Substitutions in a minibinder against a Nocardioides PKD domain-containing protein

A surface of strands and loops that mixes nonpolar, polar and charged groups requires a binder to match its shape while compensating for the water it displaces. The PKD domain-containing protein from Nocardioides posed this problem for a 63-residue minibinder. All structures and outcomes were computed, and none was measured experimentally.

Target sequence: MTRAFKDLTWPASTLVIQPPDGLTLVNFDTNFYTTSTSPITQTVTLVKQQVTIEATPSQYHWTFGDGETLTTTKPGAPYPKLTNTHDYLRIGTYAVSLATTYTGRYRVGDGGWQSIAETVTVEGTPQQLRVIEAQPKLVGY

Starting binder sequence: DKLIVPATYNKKTKTLKIETPKGLPENQLKKFKKMIPKQLLKQHPELKGAKKYEWNFYDPKNQ

Predicted complex (target, then binder):
């Protein structure tokens, strides 16, 4: 069952960055979360038996693209909660990604669920995040 | 490169009007509201007399 669990294609988690549209400010708390929090099932036929495999997100690995990373068990939250943020200290364009570690369990036919000892980590496609500086400008009286 | 944040100062009302993009999450807006006046006062010490801030929100996606 470990081989089937590892050989199946599991979806990458959806990475959401706030503010949206790939732009944030230096020294701002940029927010990161995923809505990909639910178990996912796939059914395969092995040795003429139907096997159902369930993958459950257990850890989220955030790569911020500036050399910093974070691992959480929780998916973060959308604004206004500030549960999963990162400050970029320098102007630049960064590749931000989310990898998700799944735990697995399986059942044969209508049998009971059995745990899979090994995990699978699925890497998401990076998103580009442009970090710029806000510059106030006095333009009139 | 940079987000230009235009400001105008009304000497009669001692009010700084700051053009602010719509759509910032509340936590980022709070930081914006702290940071922009600090930078303006650093660049323009003559604005120390400002008593009010007006935040004009514009749609950054406006064509």
């Amino acid at each position: 069952m470990t081989r089937a669990f590892k050989d199946l294609t599991w979806p990458a988690s959806t990475l959401v960055i706030q503010p949206p549209d790939g732009l944030t400010l230096v020294n701002f708390d940029t927010n990161f979360y995923t809505t990909s929090t639910s178990p996912i099932t796939q059914t395969v036929t092995l040795v003429k038996q139907q096997v159902t495999i369930e993958a459950t997100p257990s850890q989220y690995h955030w790569t911020f693209g500036d050399g910093e990373t974070l691992t959480t068990t929780k998916p973060g939250a959308p604004y206004p909660k500030l549960t999963n943020t990162h400050d970029y200290l320098r102007i630049g364009t960064y590749a931000v990604s989310l990898a998700t570690t799944y735990t697995g369990r399986y059942r044969v036919g209508d049998g009971g669920w059995q745990s899979i000892a090994e995990t699978v980590t699925v890497e998401g496609t990076p998103q580009q995040l442009r970090v710029i500086e806000a510059q106030p400008k006095l333009v009139g009286y | 490169d940079k987000l230009i944040v235009p400001a105008t100062y009304n000497k009669k009302t001692k009010t700084l009007k700051i053009e602010t993009p719509k759509g910032l999450p509340e936590n980022q807006l709070k930081k914006f509201k702290k940071m922009i006046p600090k930078q303006l006062l650093k660049q323009h010490p003559e604005l120390k007399g400002a008593k009010k801030y007006e935040w004009n929100f514009y749609d950054p996606k406006n064509q």

Each round applied substitutions to the current lead, initially the starting binder, which could not be placed reliably on the target.

In round 1, V5A+A7E+F32Y left the binder's predicted hold looser and was discarded. The substitutions lay in the binder's first strand (positions 5 and 7) and first helix (32). Neither version had a dependable binding mode, so contacts could not explain the loss.

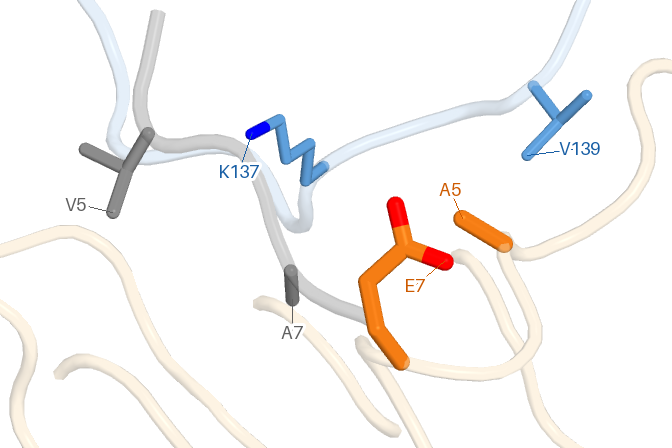
V5A and A7E near target K137 and V139, with the old binder laid onto the new pose, old side chains gray, new ones orange and target residues blue. Each close-up shows one of several predicted models, with close polar atoms joined by dashes; only those that persist from model to model count as bonds in the text.

Round 2, K11F, brought essentially no predicted change and was not kept. The new phenylalanine, in a binder loop, rested against target Y141, but this aromatic contact apparently added little.

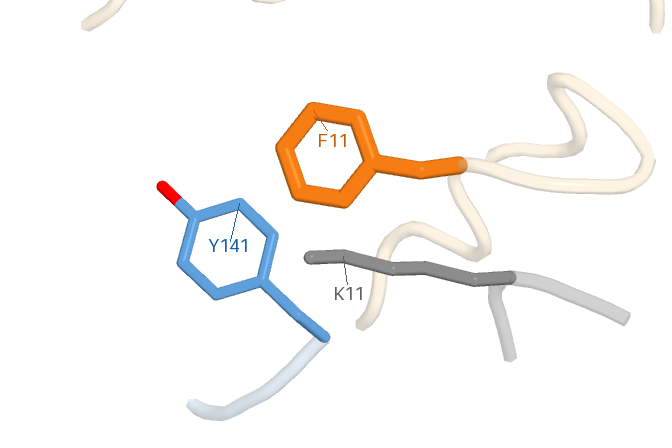
K11F beside target Y141.

When N27Y was introduced in round 3, predicted binding improved. The helix asparagine had had no reliable placement, whereas tyrosine hydrogen-bonded to the backbone of target Q18 and D29 and lay against D29, Y79 and L82. A large ring probably gave the helix an anchor on this partly nonpolar patch. The variant became the current lead.

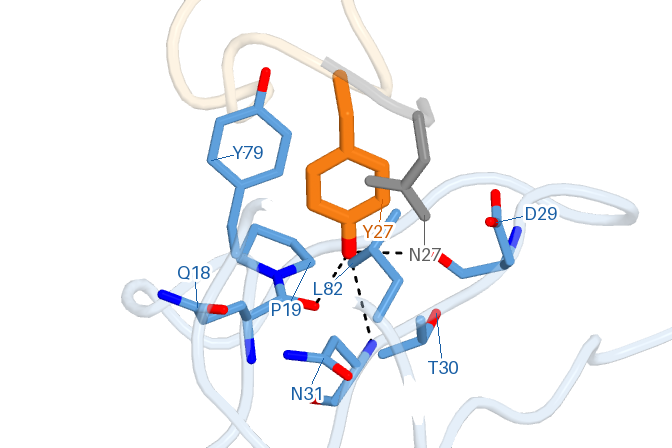
N27Y among target Q18, D29, Y79 and L82.

Round 4 tested K2S+V5K, and predicted binding worsened. Binder K2 had touched target E133 and Q135, while binder V5 met target A134 and Q135 and paired backbones with Q135 and K137. The variant could not be placed reliably and was dropped. A long, charged residue may have disturbed the strand pairing, although neither substitution was isolated.

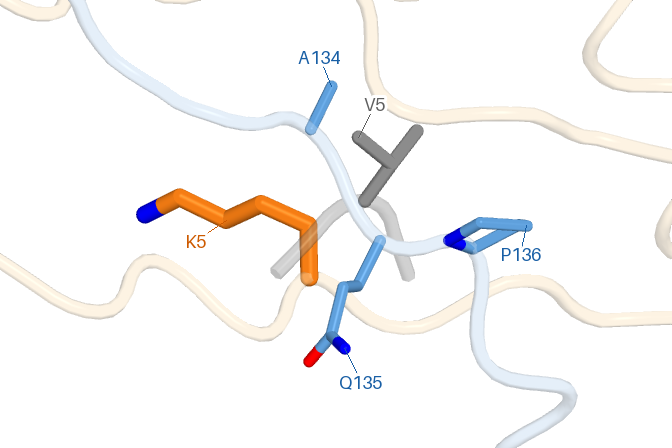
V5K laid onto the earlier pose, near target A134, Q135 and P136.

In round 5, P25H tightened the predicted hold and was kept. The binder's loop proline had touched only target P19, whereas histidine also reached Q18 and Y79. Its projecting ring plausibly extended the patch occupied by binder Y27.

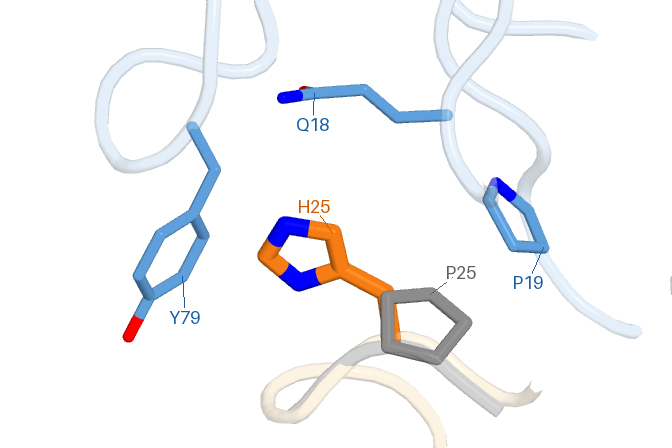
P25H with target Q18, P19 and Y79.

Round 6, Q28E, was a predicted regression and was rejected. This helix position still met target P19 and F28 and hydrogen-bonded to T24, but lost its bond to the D29 backbone, probably because glutamate lacks glutamine's amide donor. Binder Y27 also lost packing against target D29, and binder F32 against target L25.

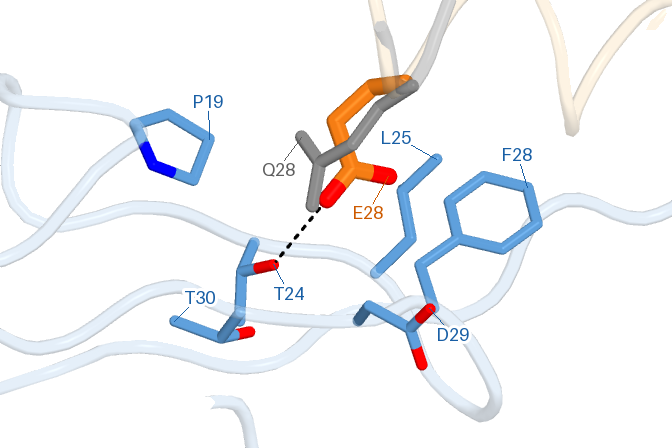
Q28E with target P19, T24, F28 and D29.

When T8A was introduced in round 7, predicted binding weakened, so threonine stayed. Both residues touched target G140, but binder F32 and P60 lost contact with target L25 and L23, respectively. Threonine's preference for strands may have helped position the binder.

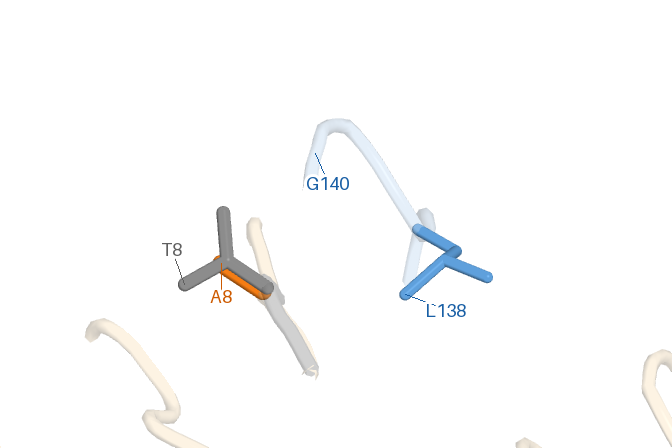
T8A near target L138 and G140, with the old binder laid onto the new pose.

Round 8 examined L3E+Y27M, and predicted binding improved. Binder position 3 kept its backbone pairing with target E133 and Q135 but left I132. Methionine gave up tyrosine's hydrogen bonds and nestled against target Q18, T30, N31, Y79 and L82. Binder L24 and F32 parted from target L25, and binder H25 from target Q18. These contacts did not clearly explain the gain; both substitutions were carried forward.

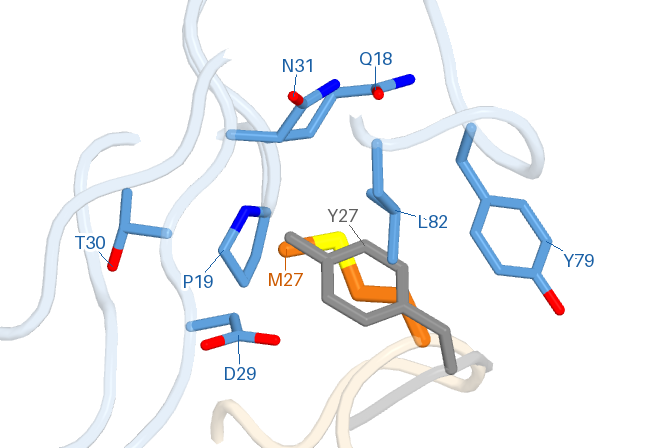
Y27M among target Q18, T30, N31, Y79 and L82.

In round 9, V5M left the predicted hold far looser and was discarded. Methionine preserved valine's backbone pairing and its contacts with target A134, Q135 and P136. Despite some new packing elsewhere, binder M27 lost target T30 and N31, and binder K31 lost its hydrogen bond to the target N27 backbone. The longer side chain may have shifted the helix.

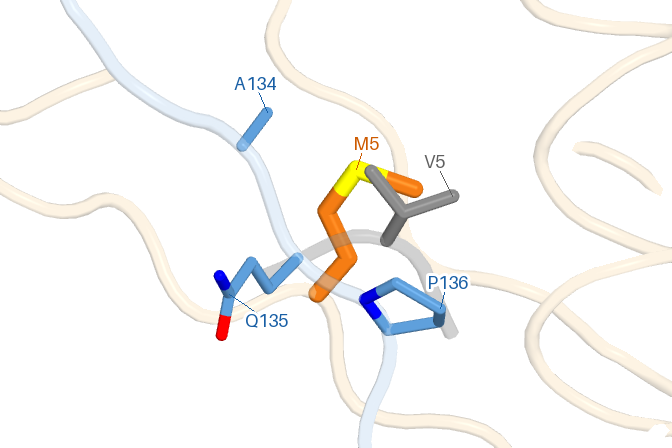
V5M against target A134, Q135 and P136.

Round 10, E26D, was a predicted step back and was not retained. The helix glutamate had rested on target Y79, which aspartate only grazed, and binder M27 lost contact with target T30. Since the charge was unchanged, shorter reach was the likely cause.

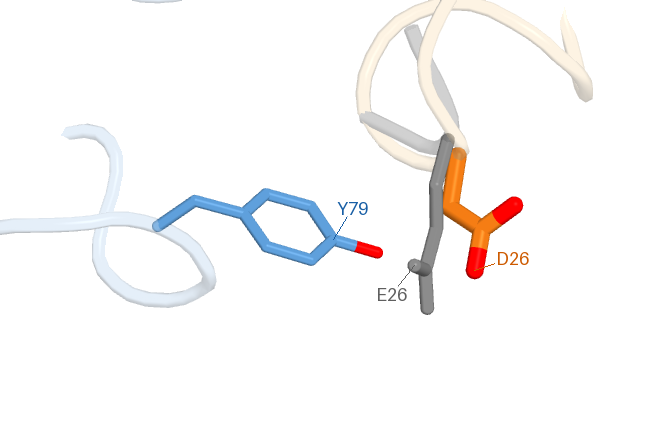
E26D beside target Y79.

When K22P+M27Y+P60V was introduced in round 11, predicted binding improved. Binder P22 settled on target L23, which the loop lysine had scarcely reached. The restored tyrosine hydrogen-bonded to the backbone of target Q18, D29 and N31 while keeping most of methionine's packing. Binder position 60 made no lasting contact either way, but neighboring K61 gained packing against target P20 and a salt bridge with D21. All three entered the current lead, their separate contributions unknown.

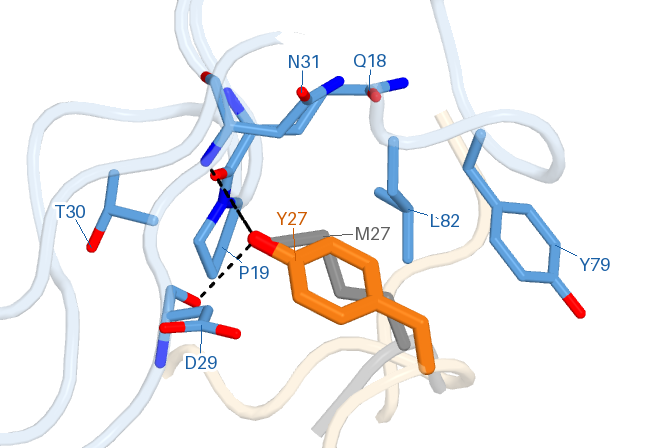
M27Y among target Q18, D29, N31, Y79 and L82.

Round 12 tested D1S+T8V+P22M, and predicted binding worsened sharply. Binder D1 had touched target I91 and paired backbones with E133, while binder T8 and P22 had met target G140 and L23, respectively. None of the replacements held a steady contact, and the binder sat differently. The set was dropped, with no single cause identifiable.

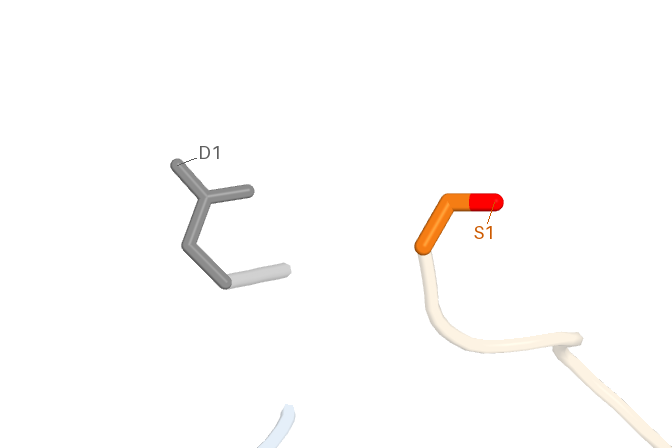
D1S, with the old binder laid onto the new pose and no target residue close enough to draw.

In round 13, F32M loosened the predicted hold and was rejected. Methionine kept the helix contact with target F28 and added L25, and gains elsewhere included a salt bridge from binder E3 to target R130. However, binder P22 left target L23, binder Y27 lost packing against target N31, and binder K31 lost its bond to target N27. The rigid ring may have seated the helix better.

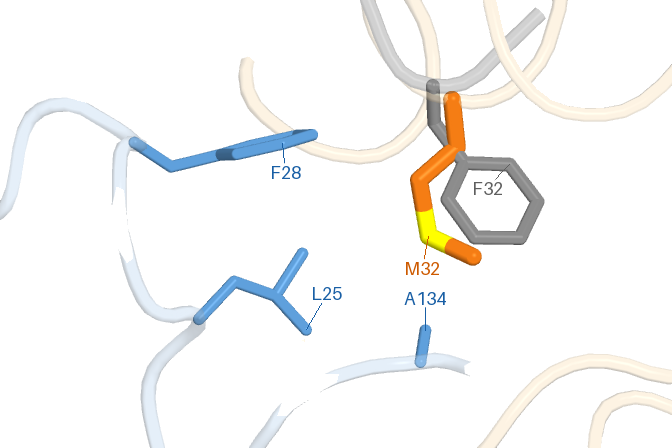
F32M with target L25, F28 and A134.

Round 14, Y27F+H44W, was a predicted improvement and became the current lead. Phenylalanine lost tyrosine's hydrogen bonds but lay against target Q18, D29, N31, Y79 and L82, suggesting that the hydroxyl was dispensable. In a binder loop, tryptophan covered target K137 as well as L138, which histidine had already touched. Binder V5 gained contact with target P136, and binder E26 a hydrogen bond to target Y79. Either substitution could have supplied the benefit.

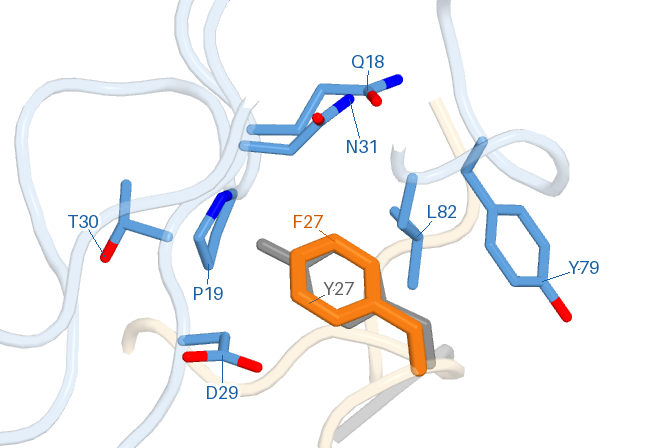
Y27F among target Q18, D29, N31, Y79 and L82.

When V5W was introduced in round 15, predicted binding weakened greatly, so valine stayed. Tryptophan kept the backbone pairing and contact with target A134 but lost packing against Q135 and P136. Binder P22 left target L23, binder E26 lost its bond to target Y79, and binder D59 approached the like-charged target D21. As with methionine, a larger residue seemed to fit this strand position poorly.

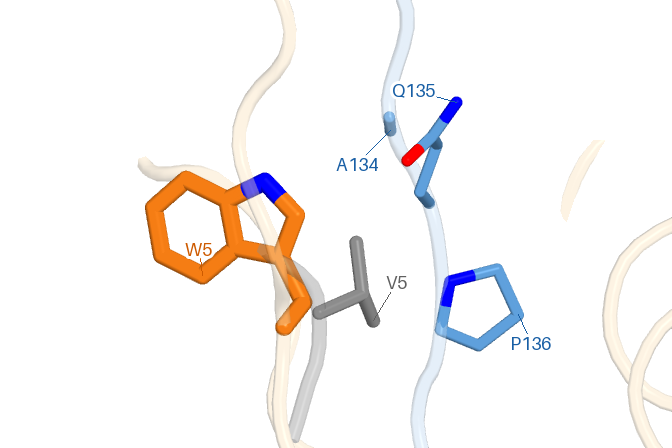
V5W near target A134, Q135 and P136.

Round 16 examined K31F+Q63R, and predicted binding became far worse. Binder K31 had lain against target F28 and hydrogen-bonded to the N27 backbone, while the backbone of the binder's terminal Q63 had bonded to target Q18. The variant had no dependable placement and was discarded. Phenylalanine's inability to replace lysine's hydrogen bond may have contributed, but it was not tested alone.

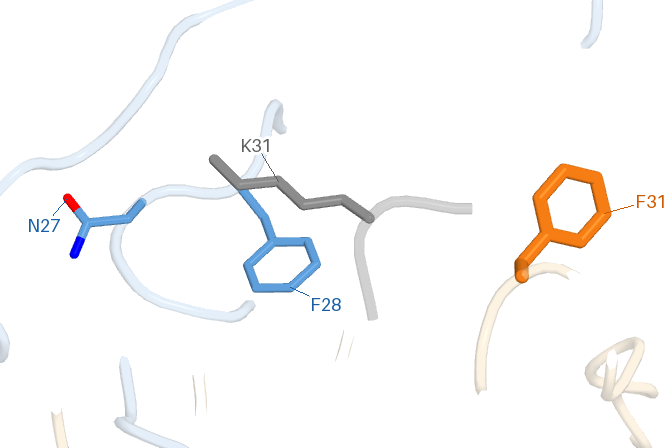
K31F laid onto the earlier pose, near target N27 and F28.

In round 17, D1M+M35K+N62G left the predicted hold much looser and was rejected. Binder M1 kept the backbone pairing with target E133 but lost aspartate's salt bridge with R130 and contact with I132. Binder K35 still touched target F28, bringing a charge near that ring, and position 62 still only grazed target Y79. Binder E26 lost its bond to target Y79, and binder F27 its contact with target D29. Either change in charge could have been costly.

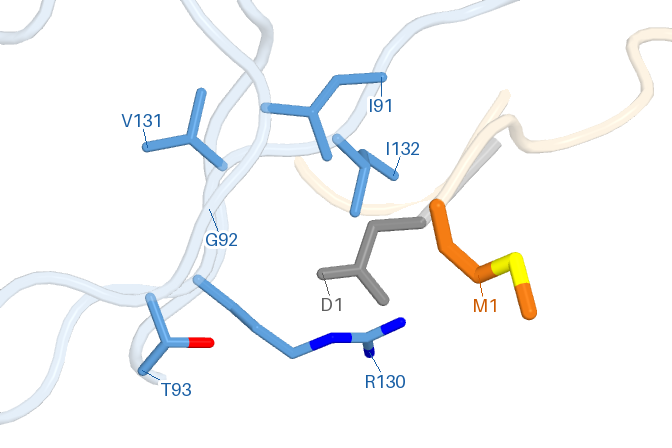
D1M near target I91, R130 and I132.

The best design overall came from round 14. It carried L3E+K22P+P25H+N27F+H44W+P60V relative to the start, had a confidently modelled interface and was predicted to bind far better.

Final binder sequence: DKEIVPATYNKKTKTLKIETPPGLHEFQLKKFKKMIPKQLLKQWPELKGAKKYEWNFYDVKNQ

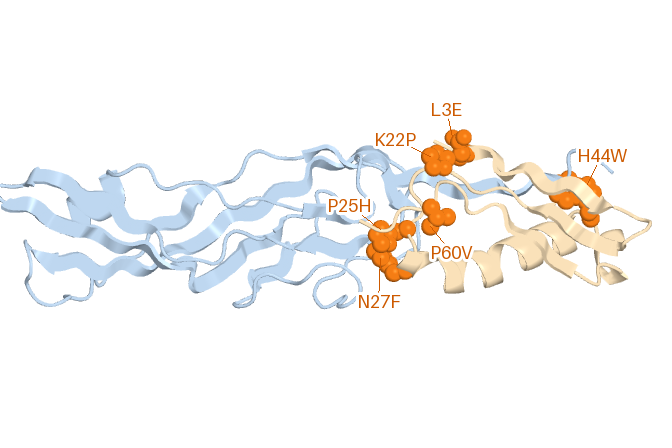
The final complex, with the target pale blue, the binder pale orange and side chains that differ from the start as orange spheres.

The predictions favored a binder whose residues 1 to 9 paired backbones with the target from E133 to G140, with compact, branched V5 and T8 and an acidic D1 near target R130. They also favored a large, mostly nonpolar residue at binder position 27 against target Y79 and L82, supported by the ring of binder H25 and the reach of E26. Around target F28, the preferred helix offered the hydrogen-bond donors Q28 and K31, aromatic F32 and nonpolar M35. Binder P22 and W44 added packing on target L23 and L138, respectively, although the evidence for these two, as for D1, K31 and M35, came only from combined substitutions. The predictions disfavored enlarging binder position 5, trimming 8 or 26, making 28 acidic and removing the ring at 32, even when the replacement kept or added local contacts.